The target is an SMI1/KNR4 family protein from Bacillota, possibly a single domain of it. The binder is a nanobody, numbered sequentially along its chain rather than by an antibody convention.

Target: MFEDLDKFIAENPEEVLVTGGWTDDKVSELEKQLGIAFREEVKIFMRKYGVLMGYGVEIAACGRNGYSRFVEATLRFRKNGLEKKYIVIEGDGELAYCLNNETGEIVNWGLDNLEVYPEAGSLESFVLAQLEEGKMNW

Starting nanobody: QVQLQESGGGLVQPGGSLRLSCAASGTLSTRGWVGWYRQAPGKERELVASILSGGDIYYAESVEGRFTISRDNVKNTLYLQMNSLKPEDTAMYYCRDNWDRSWGQGTQVTVSS

Folding the sequences together gives this model.
Amino acid sequence: MFEDLDKFIAENPEEVLVTGGWTDDKVSELEKQLGIAFREEVKIFMRKYGVLMGYGVEIAACGRNGYSRFVEATLRFRKNGLEKKYIVIEGDGELAYCLNNETGEIVNWGLDNLEVYPEAGSLESFVLAQLEEGKMNW
Amino acid sequence: QVQLQESGGGLVQPGGSLRLSCAASGTLSTRGWVGWYRQAPGKERELVASILSGGDIYYAESVEGRFTISRDNVKNTLYLQMNSLKPEDTAMYYCRDNWDRSWGQGTQVTVSS
Repeated sequence: MFEDLDKFIAENPEEVLVTGGWTDDKVSELEKQLGIAFREEVKIFMRKYGVLMGYGVEIAACGRNGYSRFVEATLRFRKNGLEKKYIVIEGDGELAYCLNNETGEIVNWGLDNLEVYPEAGSLESFVLAQLEEGKMNW
Repeated sequence: QVQLQESGGGLVQPGGSLRLSCAASGTLSTRGWVGWYRQAPGKERELVASILSGGDIYYAESVEGRFTISRDNVKNTLYLQMNSLKPEDTAMYYCRDNWDRSWGQGTQVTVSS
């Protein structure tokens, strides 16, 4: 899983930073904080990459200091009405890019209209699209 | 683009300590990461320590517990405190501001008895 992302990282070793992943126990702790069982690809991303950054993209699934942007942002957007099936993987204070934990698809959701729109078919395709666009504009 | 200048390298015995400084000509980025890389002769340049956006700190496994990265935003300076130095830490050390796409020129660290 994540073969295309692994290739991108290997081809861009000075421009893409991955911190490395967390233990299964820590991933389970994050599941408890959100009250959901993560999809397998989410758990693999957390264990394998942790934080992934490059070309202006920042995907902060699990930091080594115990901080998870996925958890922090998900809880914050839930306070504003985001449904519990969504995990926020990237965004700002008004727009979230979310993984639908039931389907594996990526959607966007904004505080301006509180509606869900399609974004990408998978976590890998979303992250790659962000990195490829960032690299082109870098 | 910010210009980066490293200093503080030198010759030190195993077990010794050095503190590297990276002076920036302007504000160091708070996006992306700022960090220290090293390159030993005949090897690829590797990231050894970085401060990420949001403040998280990352160390390569080979230096964790021995090296400490910090930044001073008033002086626009990035630091690397290197303790318990080993011969395998011998390398040219480079400062980087990823968001600004800037690199320093490097400072040599040599750990030899």

The target's site combines a loop running from E14 to T19, strand residues including V51, M53 and E58, a stretch from G63 to R69, and the terminal W138. All structures and changes in binding here are computed, not measured. Each step edits the parent, meaning the best design so far.

## Step 1

What does G32V+R96I do to the starting nanobody?

Prediction: binding is greatly reduced. In the parent, the backbone of G32 in CDR1 hydrogen-bonds to target E58, while R96 in CDR3 forms a salt bridge with target E15 and a hydrogen bond to the E14 backbone. The variant has no reliable pose. Isoleucine cannot supply arginine's polar bonds, and valine may restrict the backbone, but either edit could be responsible.

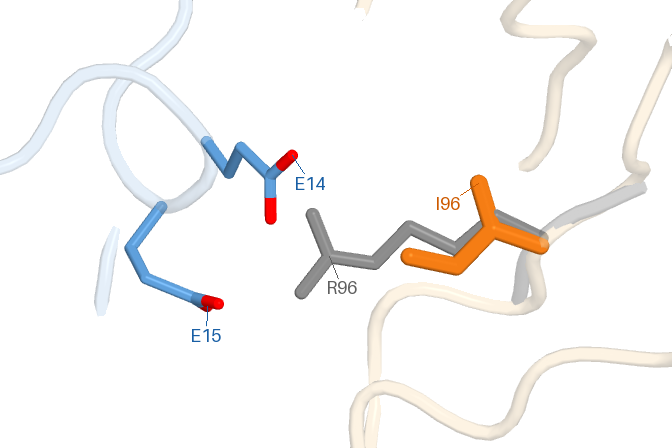
R96I near target E14 and E15, laid onto the parent's pose, with the old side chain gray, the new one orange and target residues blue. These views use one predicted model apiece and draw its polar contacts as dashes; only those that persist from model to model count as bonds in the text.

## Step 2

How does W99R+D100S in CDR3 fare?

Prediction: the calculation strongly disfavors it. Binder W99 rests against target G56 and W138, whereas D100 has no lasting contact. The variant cannot be placed with confidence. Losing the broad aromatic face is a plausible cause, though D100 might also help shape the loop.

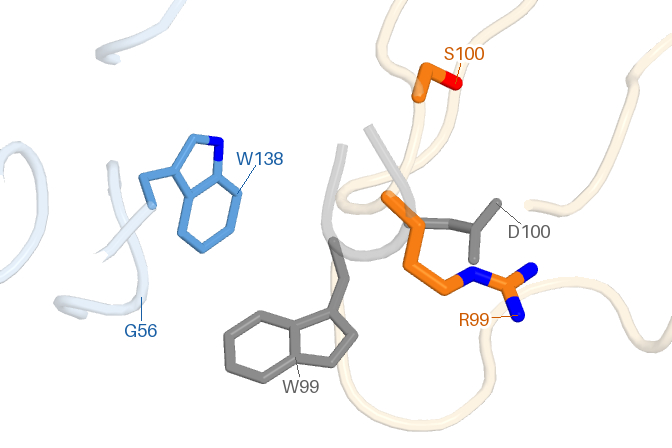
W99R+D100S overlaid on the parent's pose, with target G56 and W138.

## Step 3

What follows from W33Y+L52I?

Prediction: the modelled interaction gets much weaker. Binder W33 in CDR1 and L52 in CDR2 both lie against target L17 and M53, and no dependable pose survives their replacement. A smaller ring and a shifted branch may fit this hydrophobic patch poorly.

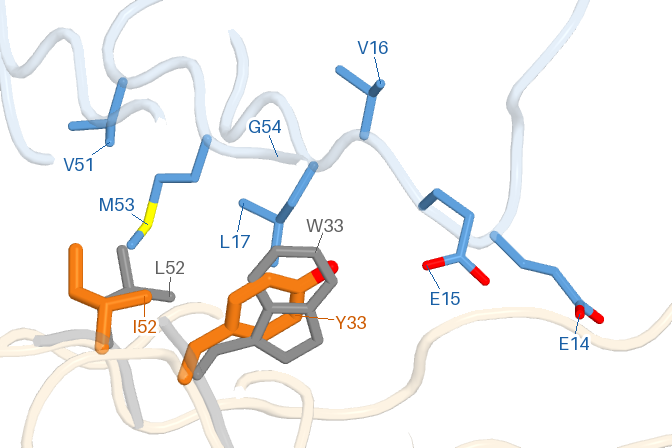
W33Y+L52I on the parent's pose, near target L17, V51 and M53.

## Step 4

And W33Y by itself?

Prediction: this variant is expected to bind far more weakly. The pose shifts, and binder Y33 leaves target L17 to contact M53, G56 and E58, hydrogen-bonding to the target backbone at G54 and G56. Binder R31 and Y37 gain contacts, but R45 loses its salt bridge, R96 its backbone bond and L52 its contact with target L17. Binder E46 also approaches the like-charged target E14. Tryptophan apparently holds an arrangement worth more than the new bonds.

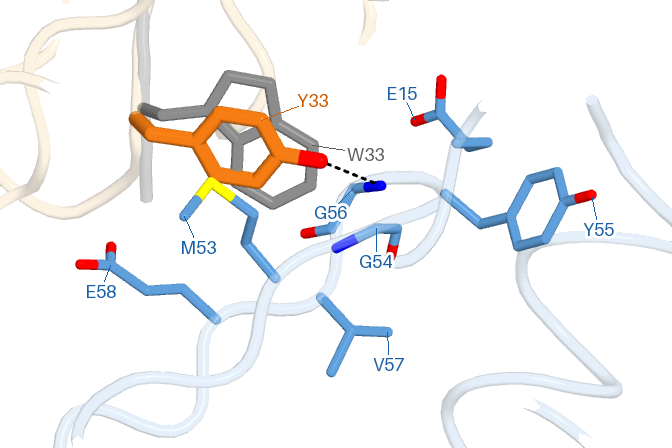
W33Y with the parent laid onto the new pose, beside target E15 and M53 through E58.

## Step 5

What is the effect of G32E+R101G?

Prediction: the pair is expected to impair binding severely. The parent's G32 bonds to target E58, and its R101, in CDR3, lies against target W138 and bonds to that residue's backbone. No trustworthy pose emerges. Glutamate could repel E58, and glycine removes the side chain that meets W138; their shares are unknown.

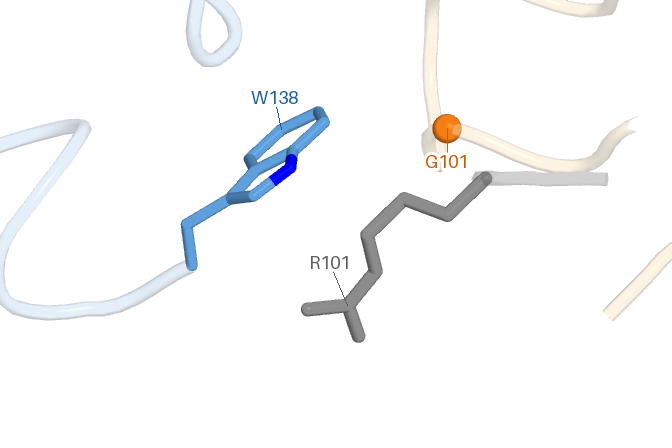
R101G beside target W138.

## Step 6

Where does S53Q+Y59R in CDR2 lead?

Prediction: binding falls sharply. Binder S53 hydrogen-bonds to target E58, and Y59 only grazes target R64. The variant's placement is uncertain. Glutamine may fit poorly, or the new arginine may repel R64.

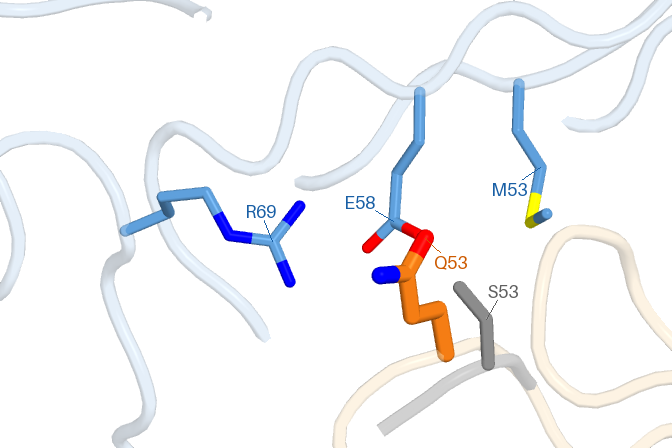
S53Q with target M53, E58 and R69.

## Step 7

What happens with R101I alone?

Prediction: the calculation heavily disfavors it, and finds no convincing pose. Binder R101 offers target W138 both a long side chain to lie against and a hydrogen bond. Isoleucine is shorter and its side chain cannot donate one, which suggests that hydrophobicity is not enough here.

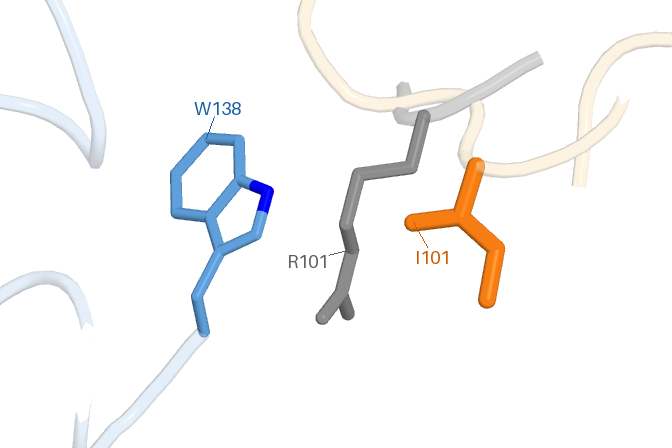
R101I placed on the parent's pose, next to target W138.

## Step 8

How does the calculation treat W33M+Y58T?

Prediction: the modelled interaction weakens greatly. The binder gives up two rings, W33 against target L17 and M53, and Y58 in CDR2 against target T19, and its pose becomes unreliable. This fits the preference for tryptophan in step 4, although Y58T may contribute.

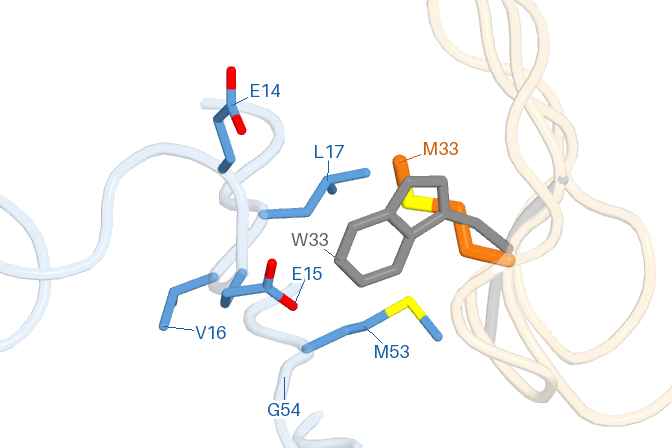
W33M superimposed on the parent's pose, near target V16, L17 and M53.

## Step 9

What does S50R in CDR2 bring?

Prediction: binding is much reduced. Binder S50 just brushes target L17, and with arginine no credible pose is found. A long, charged side chain probably has neither room nor a partner beside this leucine.

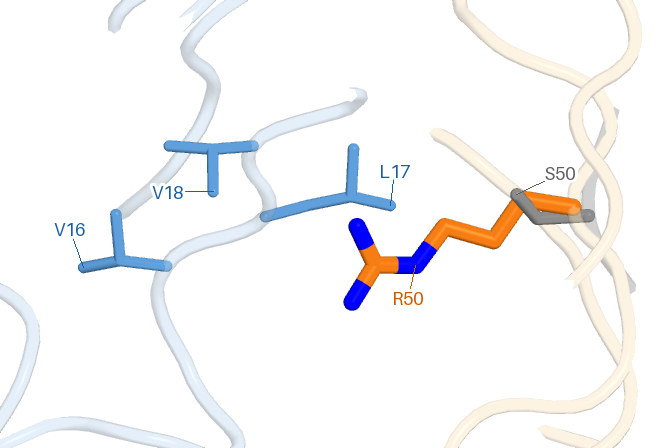
S50R on the parent's pose, facing target V16, L17 and V18.

## Step 10

What comes of G54L+Y58H in CDR2?

Prediction: binding is improved, and this variant becomes the parent. Binder G54 has no stable contact, but leucine reaches the ring of target Y67. Binder H58 keeps tyrosine's contact with target T19 and adds a hydrogen bond to its backbone. Both gains are plausible contributors, and neither is isolated.

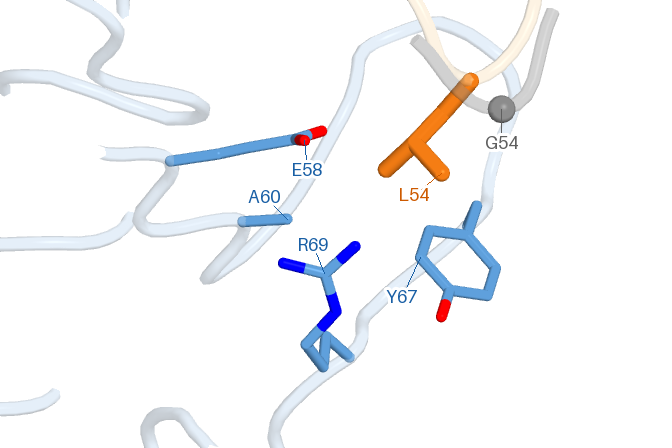
G54L among target E58, A60, Y67 and R69.

## Step 11

How does this parent respond to S50A+S53I?

Prediction: the variant is expected to bind more tightly, and both edits carry forward. Binder A50 skims target L17 just as serine does. At binder position 53, isoleucine trades the hydrogen bond to target E58 for nonpolar contact with target M53. That bond is evidently dispensable in this setting, though the gain belongs to the pair.

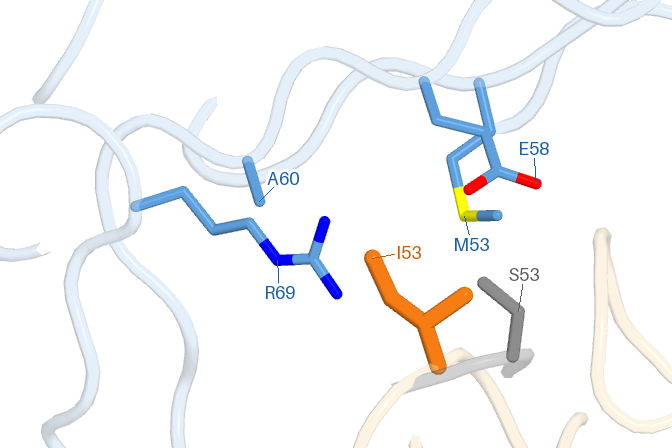
S53I with target M53, E58, A60 and R69.

## Step 12

What does L54D do?

Prediction: it is expected to impair binding greatly. The parent's L54 leans on target Y67, while the aspartate variant has no dependable pose. A short, charged side chain is likely a poor partner for that ring.

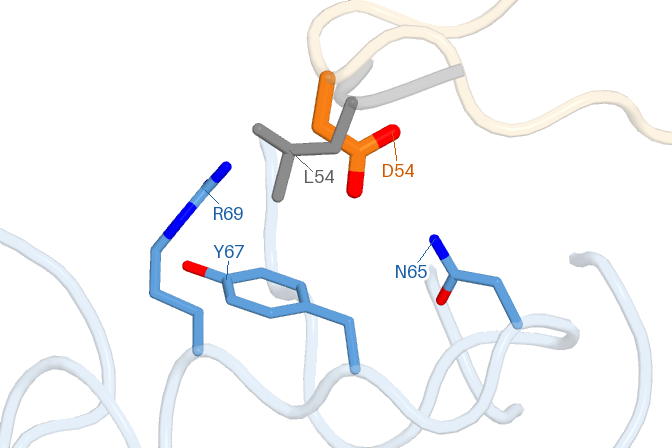
L54D near target N65, Y67 and R69.

## Step 13

What about L52F+L54I?

Prediction: the modelled interaction becomes far weaker. Binder F52 keeps leucine's contacts with target L17, V51 and M53 and adds T19. Binder I54 retains target Y67, adds V51 and bonds through its backbone to N65. Binder D56 also reaches target T19, while R45 stops packing against target E14. These mostly added contacts do not explain the loss.

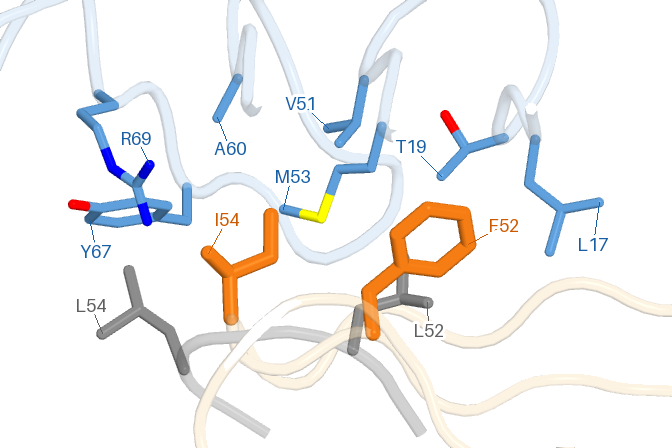
L52F+L54I with target L17, T19, V51, M53 and Y67.

## Step 14

How does A50F compare with the parent?

Prediction: it is strongly disfavored by the calculation. Where binder A50 hardly meets target L17, phenylalanine presses against it, but binder L47 and L52 both lose their contacts with that residue. The ring seems to displace its neighbors. Together with S50R, this suggests that position 50 needs to be small.

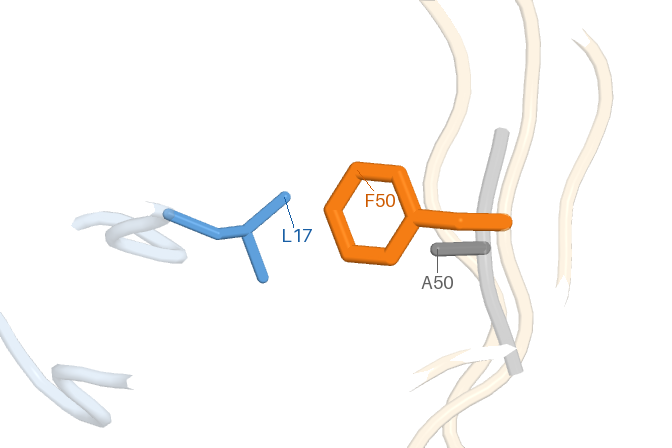
A50F against target L17.

## Step 15

What is the result of L54Q?

Prediction: the modelled interaction gets stronger, and the edit is kept. Like leucine, binder Q54 lies against target Y67, and its backbone now hydrogen-bonds to target N65. The disfavored variant in step 13 also has that bond, so it guarantees nothing. Glutamine may suit the site by reaching the ring while offering a polar, uncharged tip.

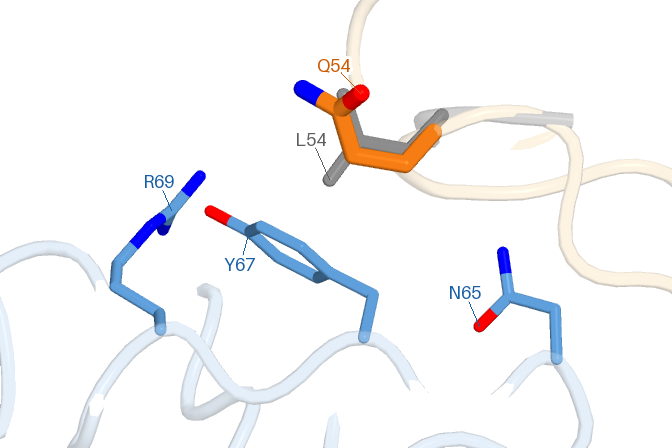
L54Q beside target N65, Y67 and R69.

## The resulting design

The best design carries S50A+S53I+G54Q+Y58H, all in CDR2. It is predicted to bind far more tightly than the starting nanobody, with a confidently modelled interface.

Final nanobody: QVQLQESGGGLVQPGGSLRLSCAASGTLSTRGWVGWYRQAPGKERELVAAILIQGDIHYAESVEGRFTISRDNVKNTLYLQMNSLKPEDTAMYYCRDNWDRSWGQGTQVTVSS

In this model, binder I53 sits against target A60 and Y67, and H58 still contacts target T19, though without its hydrogen bond. The unedited binder D56 lies along target G63, R64 and N65, bonding to the backbone of the last two.

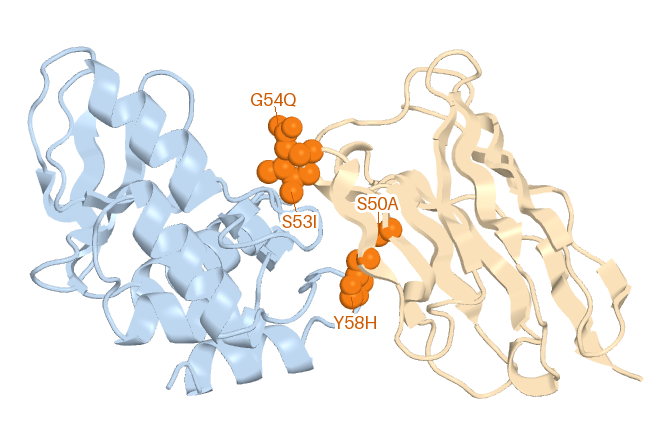
The final complex, with the target pale blue, the binder pale orange and side chains that differ from the start as orange spheres.

## What this target wants

The predictions favor a hydrophobic center, with binder W33 covering target L17 and M53, flanked by binder L47 and L52. Binder position 50 does best small, as alanine or serine. Toward target Y67, they favor an uncharged side chain with some reach at binder position 54, glutamine ahead of leucine. Binder I53 and H58 also belong to the favored design, though each arrives with a second edit.

Around that center, the models keep binder R45 and R96 paired with the acidic target E14 and E15, binder W99 against target G56, and binder R101 against target W138. Of these, only R101 is tested alone.

The calculations argue against tyrosine at binder position 33, bulk at 50, aspartate at 54 and isoleucine at 101. They also caution against judging an edit by its new contacts, since it may cost others that already hold the interface together.